# Shaping a minibinder against a bacterial sensory transduction regulator

A tryptophan lies on the target's β-sheet, amid a hydrophobic patch bordered by arginines and acidic side chains. The target is a sensory transduction regulator from Pseudonocardiales, possibly a single domain of it, and the binder is a helical protein of 81 residues.

Target sequence: MAGWDDLVSYVRMRYEVMRQREGELWFNLSTTGERTQLVVVRQVTGEDGHPWAQIASPVARVADIDLARLLDLAAESVVGGVAATDGVAVFRHSIPLEDSNLSAFERPFRLVVEFADRLEEQLTGTDVH

Starting binder: HRTVESIIHKLRLFFIYFIGRSGESEQSILLLKDDEFMAEVKKELFARLKAMGIDPDNPKNYDAITKVFIKVAEKLLAERQ

Computed backbone of the complex, before any changes:
């Protein structure tokens, strides 16, 4: 993968991009059960000083959920992990832009979307109504 | 089954998370956490949906509603800068 522009070209051939800003792509993707889930992909500089594509989908406000249950549920996923910032719990996964082929982006991308949607549903139930 | 309120809730979380990571002002994050500001966002959203003839209760419109929400939220946050 030759960087962010190659990733953008790849994903635009396969998905509708809902919004694009410098270094940032927004998607609304179909998930299991005839639902959709928002996901954002950002170019970030990692702690190693190198560029990463970070796939992130916020799940819930920290104050609205049981964090121990969130951690238990997140352990079921082979990709990603949970973090919180500014009171928002997020499920996210990062891929090196310099060392990964473009097809290796898509599998984690799809899994993050599906799993974040499932986490939100299981922890909040806000889409039930 | 999605409702327009659940879409707004998800989008609010997305804005809080991404504004905090993009280096935008702490004021924008505080506004998104403020229920009175979000009531203004909702009011403008529904006014625009009505003017566009977009039924917020029709699930086929939820992608369009998402796009309008993003524009409204960006506009109102910018006005507070």
């Amino acid at each position: 993968m030759a960087g962010w522009d190659d990733l953008v070209s790849y994903v635009r051939m396969r998905y509708e991009v809902m919004r694009q800003r410098e270094g940032e792509l927004w998607f609304n993707l179909s998930t299991t059960g005839e639902r959709t889930q928002l996901v954002v992909v950002r170019q970030v500089t990692g702690e190693d000083g190198h560029p990463w594509a970070q796939i992130a989908s916020p799940v819930a406000r920290v104050a609205d959920i049981d964090l121990a249950r969130l951690l238990d549920l997140a352990a079921e996923s082979v990709v990603g992990g949970v973090a919180a910032t500014d009171g928002v719990a997020v499920f996210r996964h990062s891929i090196p832009l310099e060392d990964s082929n473009l097809s290796a982006f898509e599998r984690p991308f799809r899994l993050v979307v599906e799993f974040a949607d499932r986490l939100e549903e299981q922890l909040t139930g806000t889409d039930v109504h | 089954h999605r409702t327009v309120e659940s879409i707004i809730h998800k989008l609010r979380l997305f804005f809080i998370y991404f504004i905090g990571r993009s280096g935008e002002s702490e004021q924008s994050i505080l506004l998104l956490k403020d229920d009175e500001f979000m009531a203004e966002v909702k009011k403008e959203l529904f006014a625009r949906l009505k003017a566009m003839g977009i039924d917020p209760d029709n699930p086929k419109n939820y992608d369009a509603i998402t796009k309008v929400f993003i524009k409204v939220a960006e506009k109102l946050l910018a006005e507070r800068q």

Nothing here is measured: every structure and outcome is a computed prediction. Each trial mutates the best design so far and is compared with it. Target residues are always marked as such, and all others belong to the binder.

## Helix 1 and the loop before it

What does Y17→N + R21→Q do? In helix 1, Y17 rests against target A56, P58, T85 and V90 and hydrogen-bonds to target R92. Binder R21 hydrogen-bonds to target Q54 and, through its backbone, to target R42.

The pair ranks far worse, and the binder cannot be placed reliably. Losing the well-packed ring is a plausible cause, but the two effects cannot be separated.

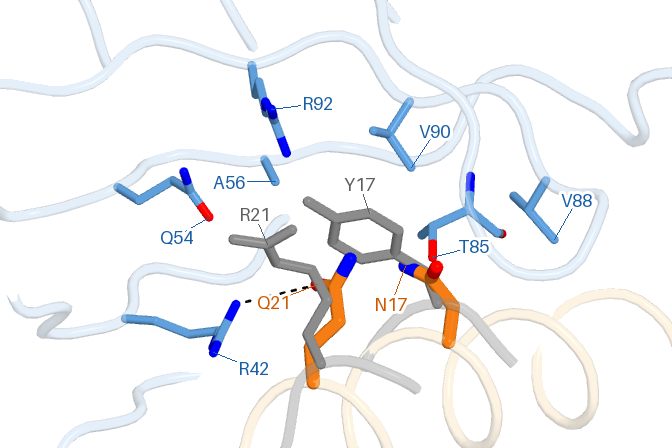
Y17→N + R21→Q near target R42, T85, V90 and R92, with old side chains gray, new ones orange and target residues blue. In every panel, a dashed line is a polar contact in that particular model; a bond that most other predictions lack is treated as absent in the text.

How does R2→Q fare, in the loop where the arginine leans on target T36?

It ranks about the same and is not kept. Glutamine touches target R35 and hydrogen-bonds to target T36, but contacts lost at Y17 and R21 may offset this.

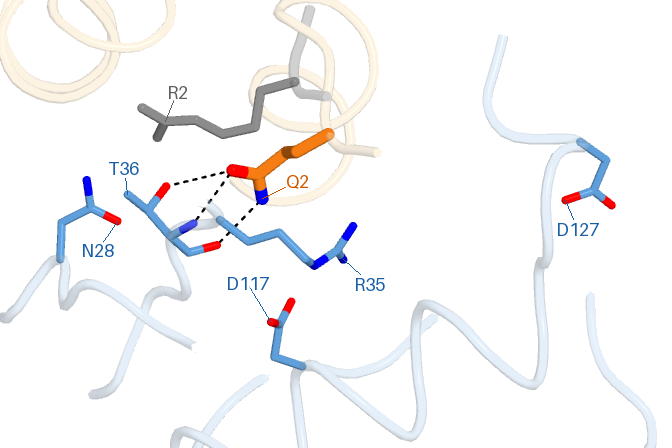
R2→Q beside target R35 and T36.

## Helix 4 and the charged rim

E74 in helix 4 forms a salt bridge with target R19. What follows from E74→G?

The design ranks worse, with no dependable placement on the target. Glycine removes the charge and tends to loosen helices, and either could contribute.

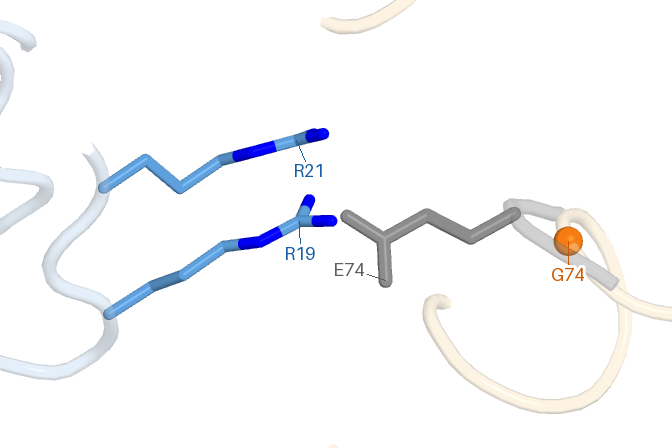
E74→G near target R19 and R21.

What about K67→Y, where the lysine pairs with target E16 and lies against target M18?

The ranking hardly moves, so lysine stays. Tyrosine keeps the contact with target M18 and hydrogen-bonds to target E16, apparently a fair exchange for the salt bridge.

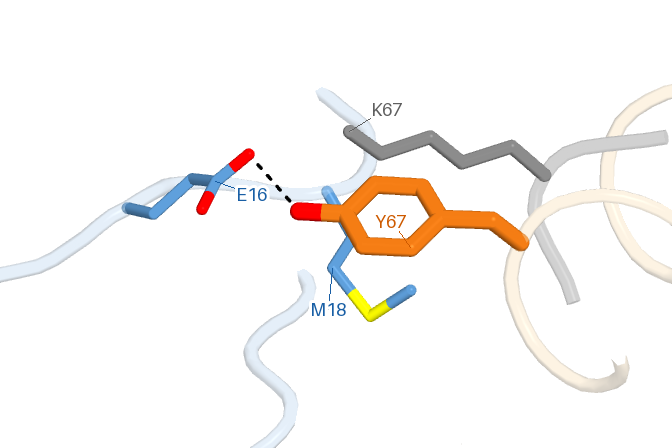
K67→Y beside target E16 and M18.

How does E74→Q compare, putting an amide in place of the acid paired with target R19?

It ranks worse, and its position on the target is uncertain. Glutamine is close to glutamate in size and suits a helix, which points to the negative charge as the useful feature.

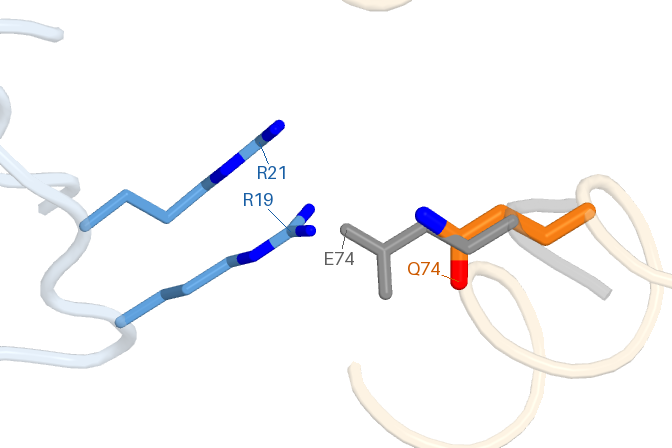
E74→Q near target R19 and R21.

What happens with K67→W, at the lysine that touches target E16 and M18?

This variant ranks worse and yields no trustworthy model of the complex. Since tyrosine is tolerated, the lost charge alone is an unlikely cause. The bulkier indole may fit poorly or miss the bond to target E16.

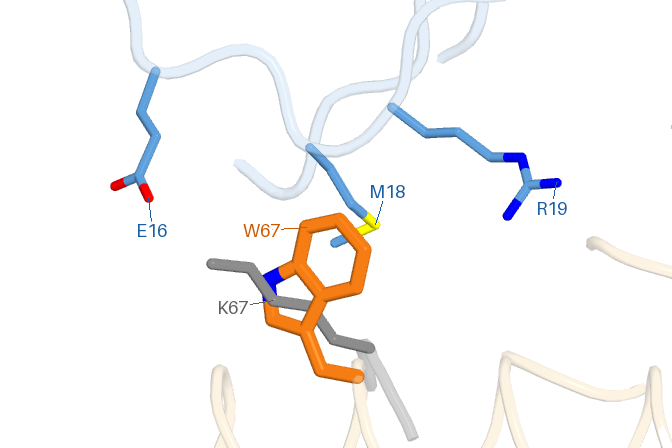
K67→W near target E16, M18 and R19.

## Along helix 1 and its loop

What comes of R2→Q + R21→T? R2 touches target T36, while binder R21 makes its hydrogen bonds close to the like charges of target R42 and R92.

The combination ranks better, and both mutations carry forward. Q2 meets target R35 and bonds to the backbone of target T36, and T21 hydrogen-bonds to target R42. R2→Q alone makes little difference, so relief of repulsion at position 21 is the likelier reason, though the two may cooperate.

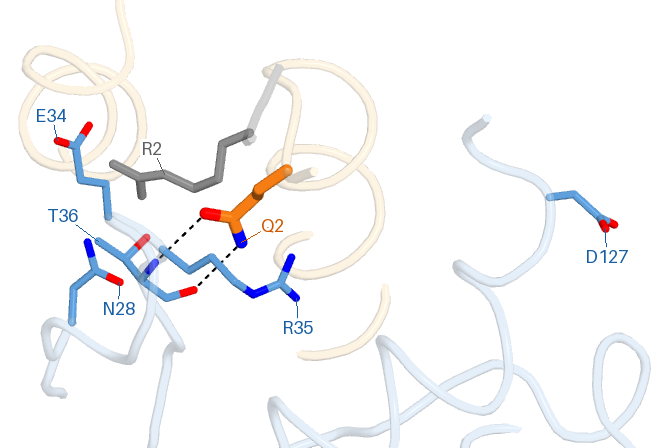
R2→Q with target E34, R35 and T36.

L11 sits against target L38. How does L11→Y turn out?

It ranks worse. Tyrosine keeps that contact and adds a hydrogen bond to target N28, but Q2 lets go of target R35 and T36, and K10 loses its salt bridge to target E120. The larger ring may displace this end of the helix.

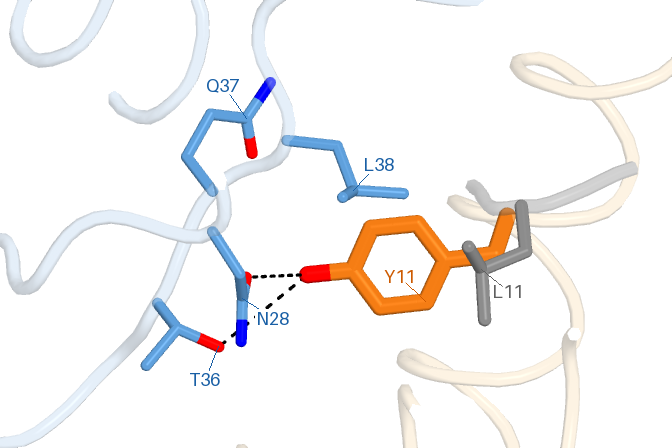
L11→Y beside target N28 and L38.

## The face of helix 4

What is the effect of D63→N, where the aspartate hydrogen-bonds to target N28 and lies near target E16?

The design ranks far better, and N63 is kept. Asparagine bonds to both target residues and touches target M18, while K67 gains packing against target E16. The amide probably turns repulsion between two acids into a hydrogen bond, with little change in shape.

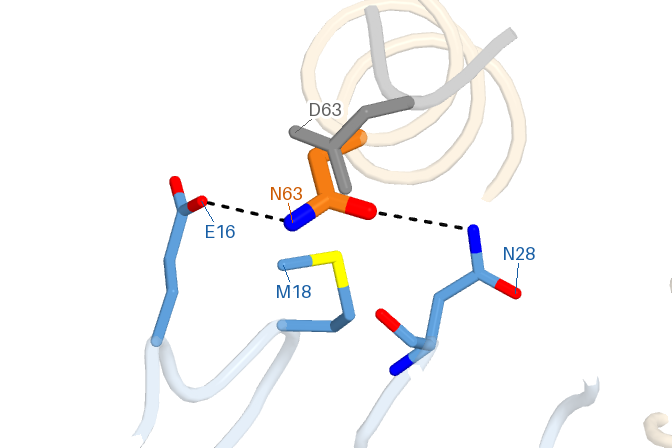
D63→N among target E16, M18 and N28.

Where does E74→K land, replacing the glutamate that lies along target R19 and pairs with its charge?

It ranks far worse. Lysine still touches target R19, but now two positive charges meet. Together with the glycine and glutamine results, this suggests that the position needs an acid.

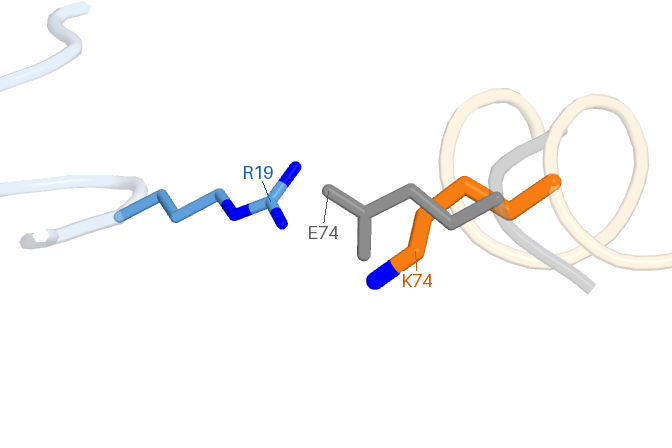
E74→K beside target R19.

T66 rests on target M18. What does T66→S change?

The serine variant ranks far worse. It still touches target M18, but N63, K67 and E74 lose packing against target M18, E16 and R19, respectively. Despite new polar contacts elsewhere, helix 4 seems to sit less snugly without threonine's methyl group.

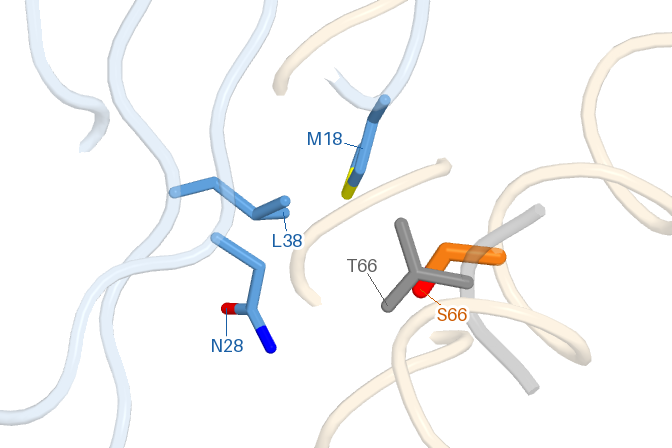
T66→S near target M18, N28 and L38.

## The hydrophobic centre and its borders

How does F18→V fare in helix 1, where the ring contacts target E24, W26 and R42?

It ranks far better and joins the best design so far. Valine nestles against target W26 and V40, and its backbone bonds to target R42. Y17 also regains contact with target P58 and its hydrogen bond to target R92, so the smaller side chain may let the helix settle onto the sheet.

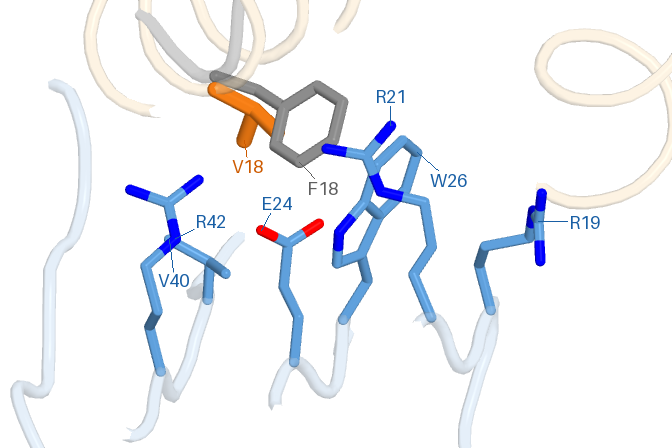
F18→V among target E24, W26, V40 and R42.

What about I7→L, at a residue that only grazes target T36?

The ranking is essentially unchanged, and isoleucine stays. Leucine merely brushes target N28 and T36, probably too lightly for its shape to matter.

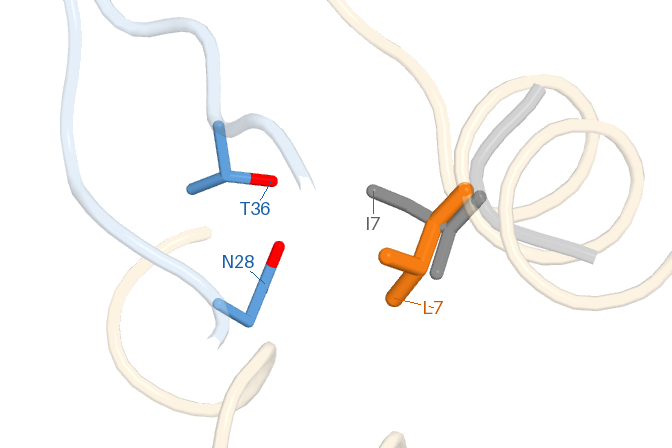
I7→L near target N28 and T36.

What results from Y17→F + K67→V? Y17 lies among target V40, A56, P58, T85 and V90 and bonds to target R92, while K67 engages target E16 and M18.

Together they rank far worse. Phenylalanine preserves the packing but lacks the hydroxyl for target R92, and valine makes no lasting contact. V18 and T21 also lose their bonds to target R42, as N63 does to target E16. These polar losses may explain the drop, but neither mutation can be singled out.

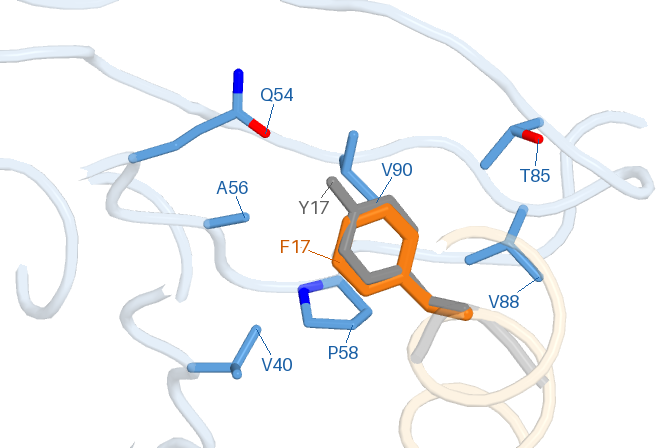
Y17→F among target V40, A56, P58, T85 and V90.

T21 hydrogen-bonds to target R42. What does T21→E do?

It ranks about level and is not adopted. Glutamate forms salt bridges with target R42 and R92, while V18 loses its backbone bond to target R42. The contacts do not readily explain why the added charge pairs bring no gain.

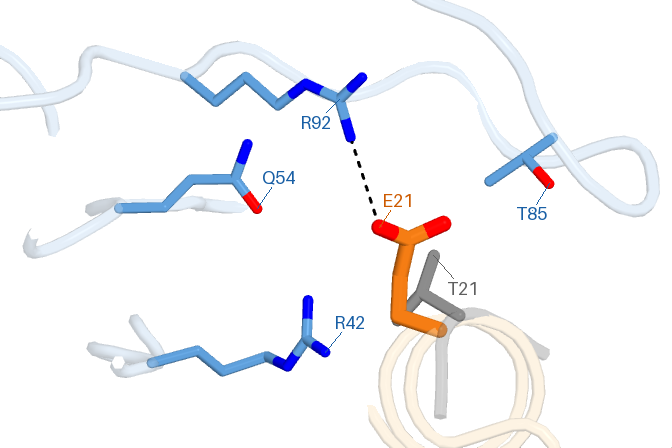
T21→E near target R42, T85 and R92.

How does F14→L + T21→E compare? F14 spreads across target W26, L38, V39, V40 and P58, and T21 bonds to target R42.

This pair ranks better, and both mutations are kept. Leucine fits against target W26, V40 and P58, while E21 pairs with target R42 and R92 and hydrogen-bonds to target T85. K10 recovers its salt bridge to target E120. Since T21→E alone leaves the ranking level, the smaller residue at 14 probably helps, either by itself or together with the glutamate.

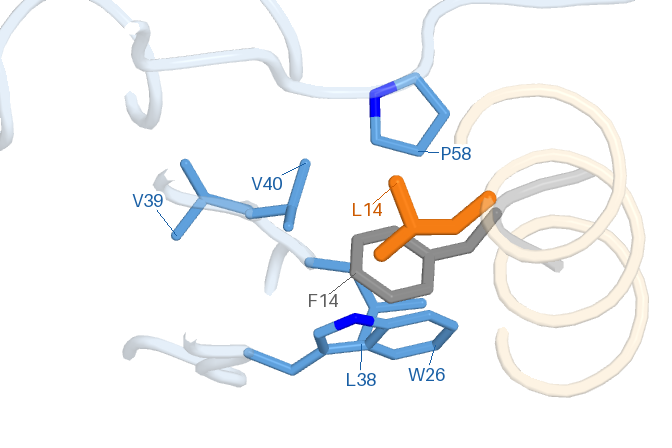
F14→L among target W26, L38, V40 and P58.

## What the target wants from a binder

The best design overall carries R2→Q + F14→L + F18→V + R21→E + D63→N. It ranks far better than the start, and its interface is predicted with confidence.

Final binder: HQTVESIIHKLRLLFIYVIGESGESEQSILLLKDDEFMAEVKKELFARLKAMGIDPDNPKNYNAITKVFIKVAEKLLAERQ

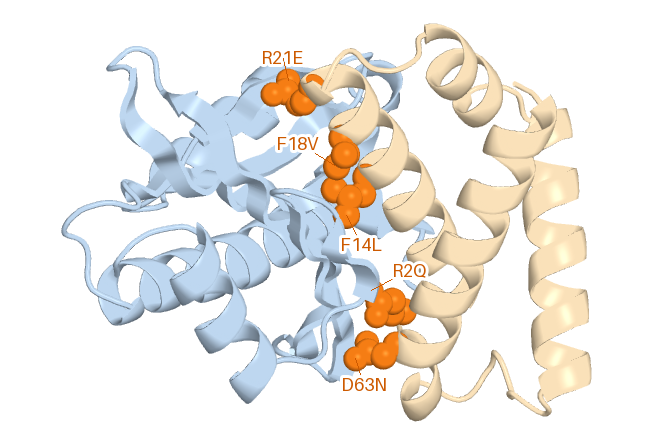
The whole final complex, with the target pale blue, the binder pale orange and side chains that differ from the start as orange spheres.

The predictions favor helix 1 lying across the sheet, with modest aliphatic side chains at 14 and 18 against target W26 and V40. Leucine is preferred to tyrosine at 11. Tyrosine at 17 supplies both packing and a bond to target R92, although its replacements are tested only in pairs. Position 21 faces two target arginines, and the better-ranked designs carry threonine or glutamate there.

On helix 4, the predictions favor a neutral amide at 63 beside target E16, threonine at 66 on target M18, lysine or tyrosine at 67 to reach both, and glutamate at 74 opposite target R19. They argue against a bulky ring at 18, tryptophan at 67, trimming 66 to serine, removing the acid at 74, and placing like charges opposite target E16 or R19.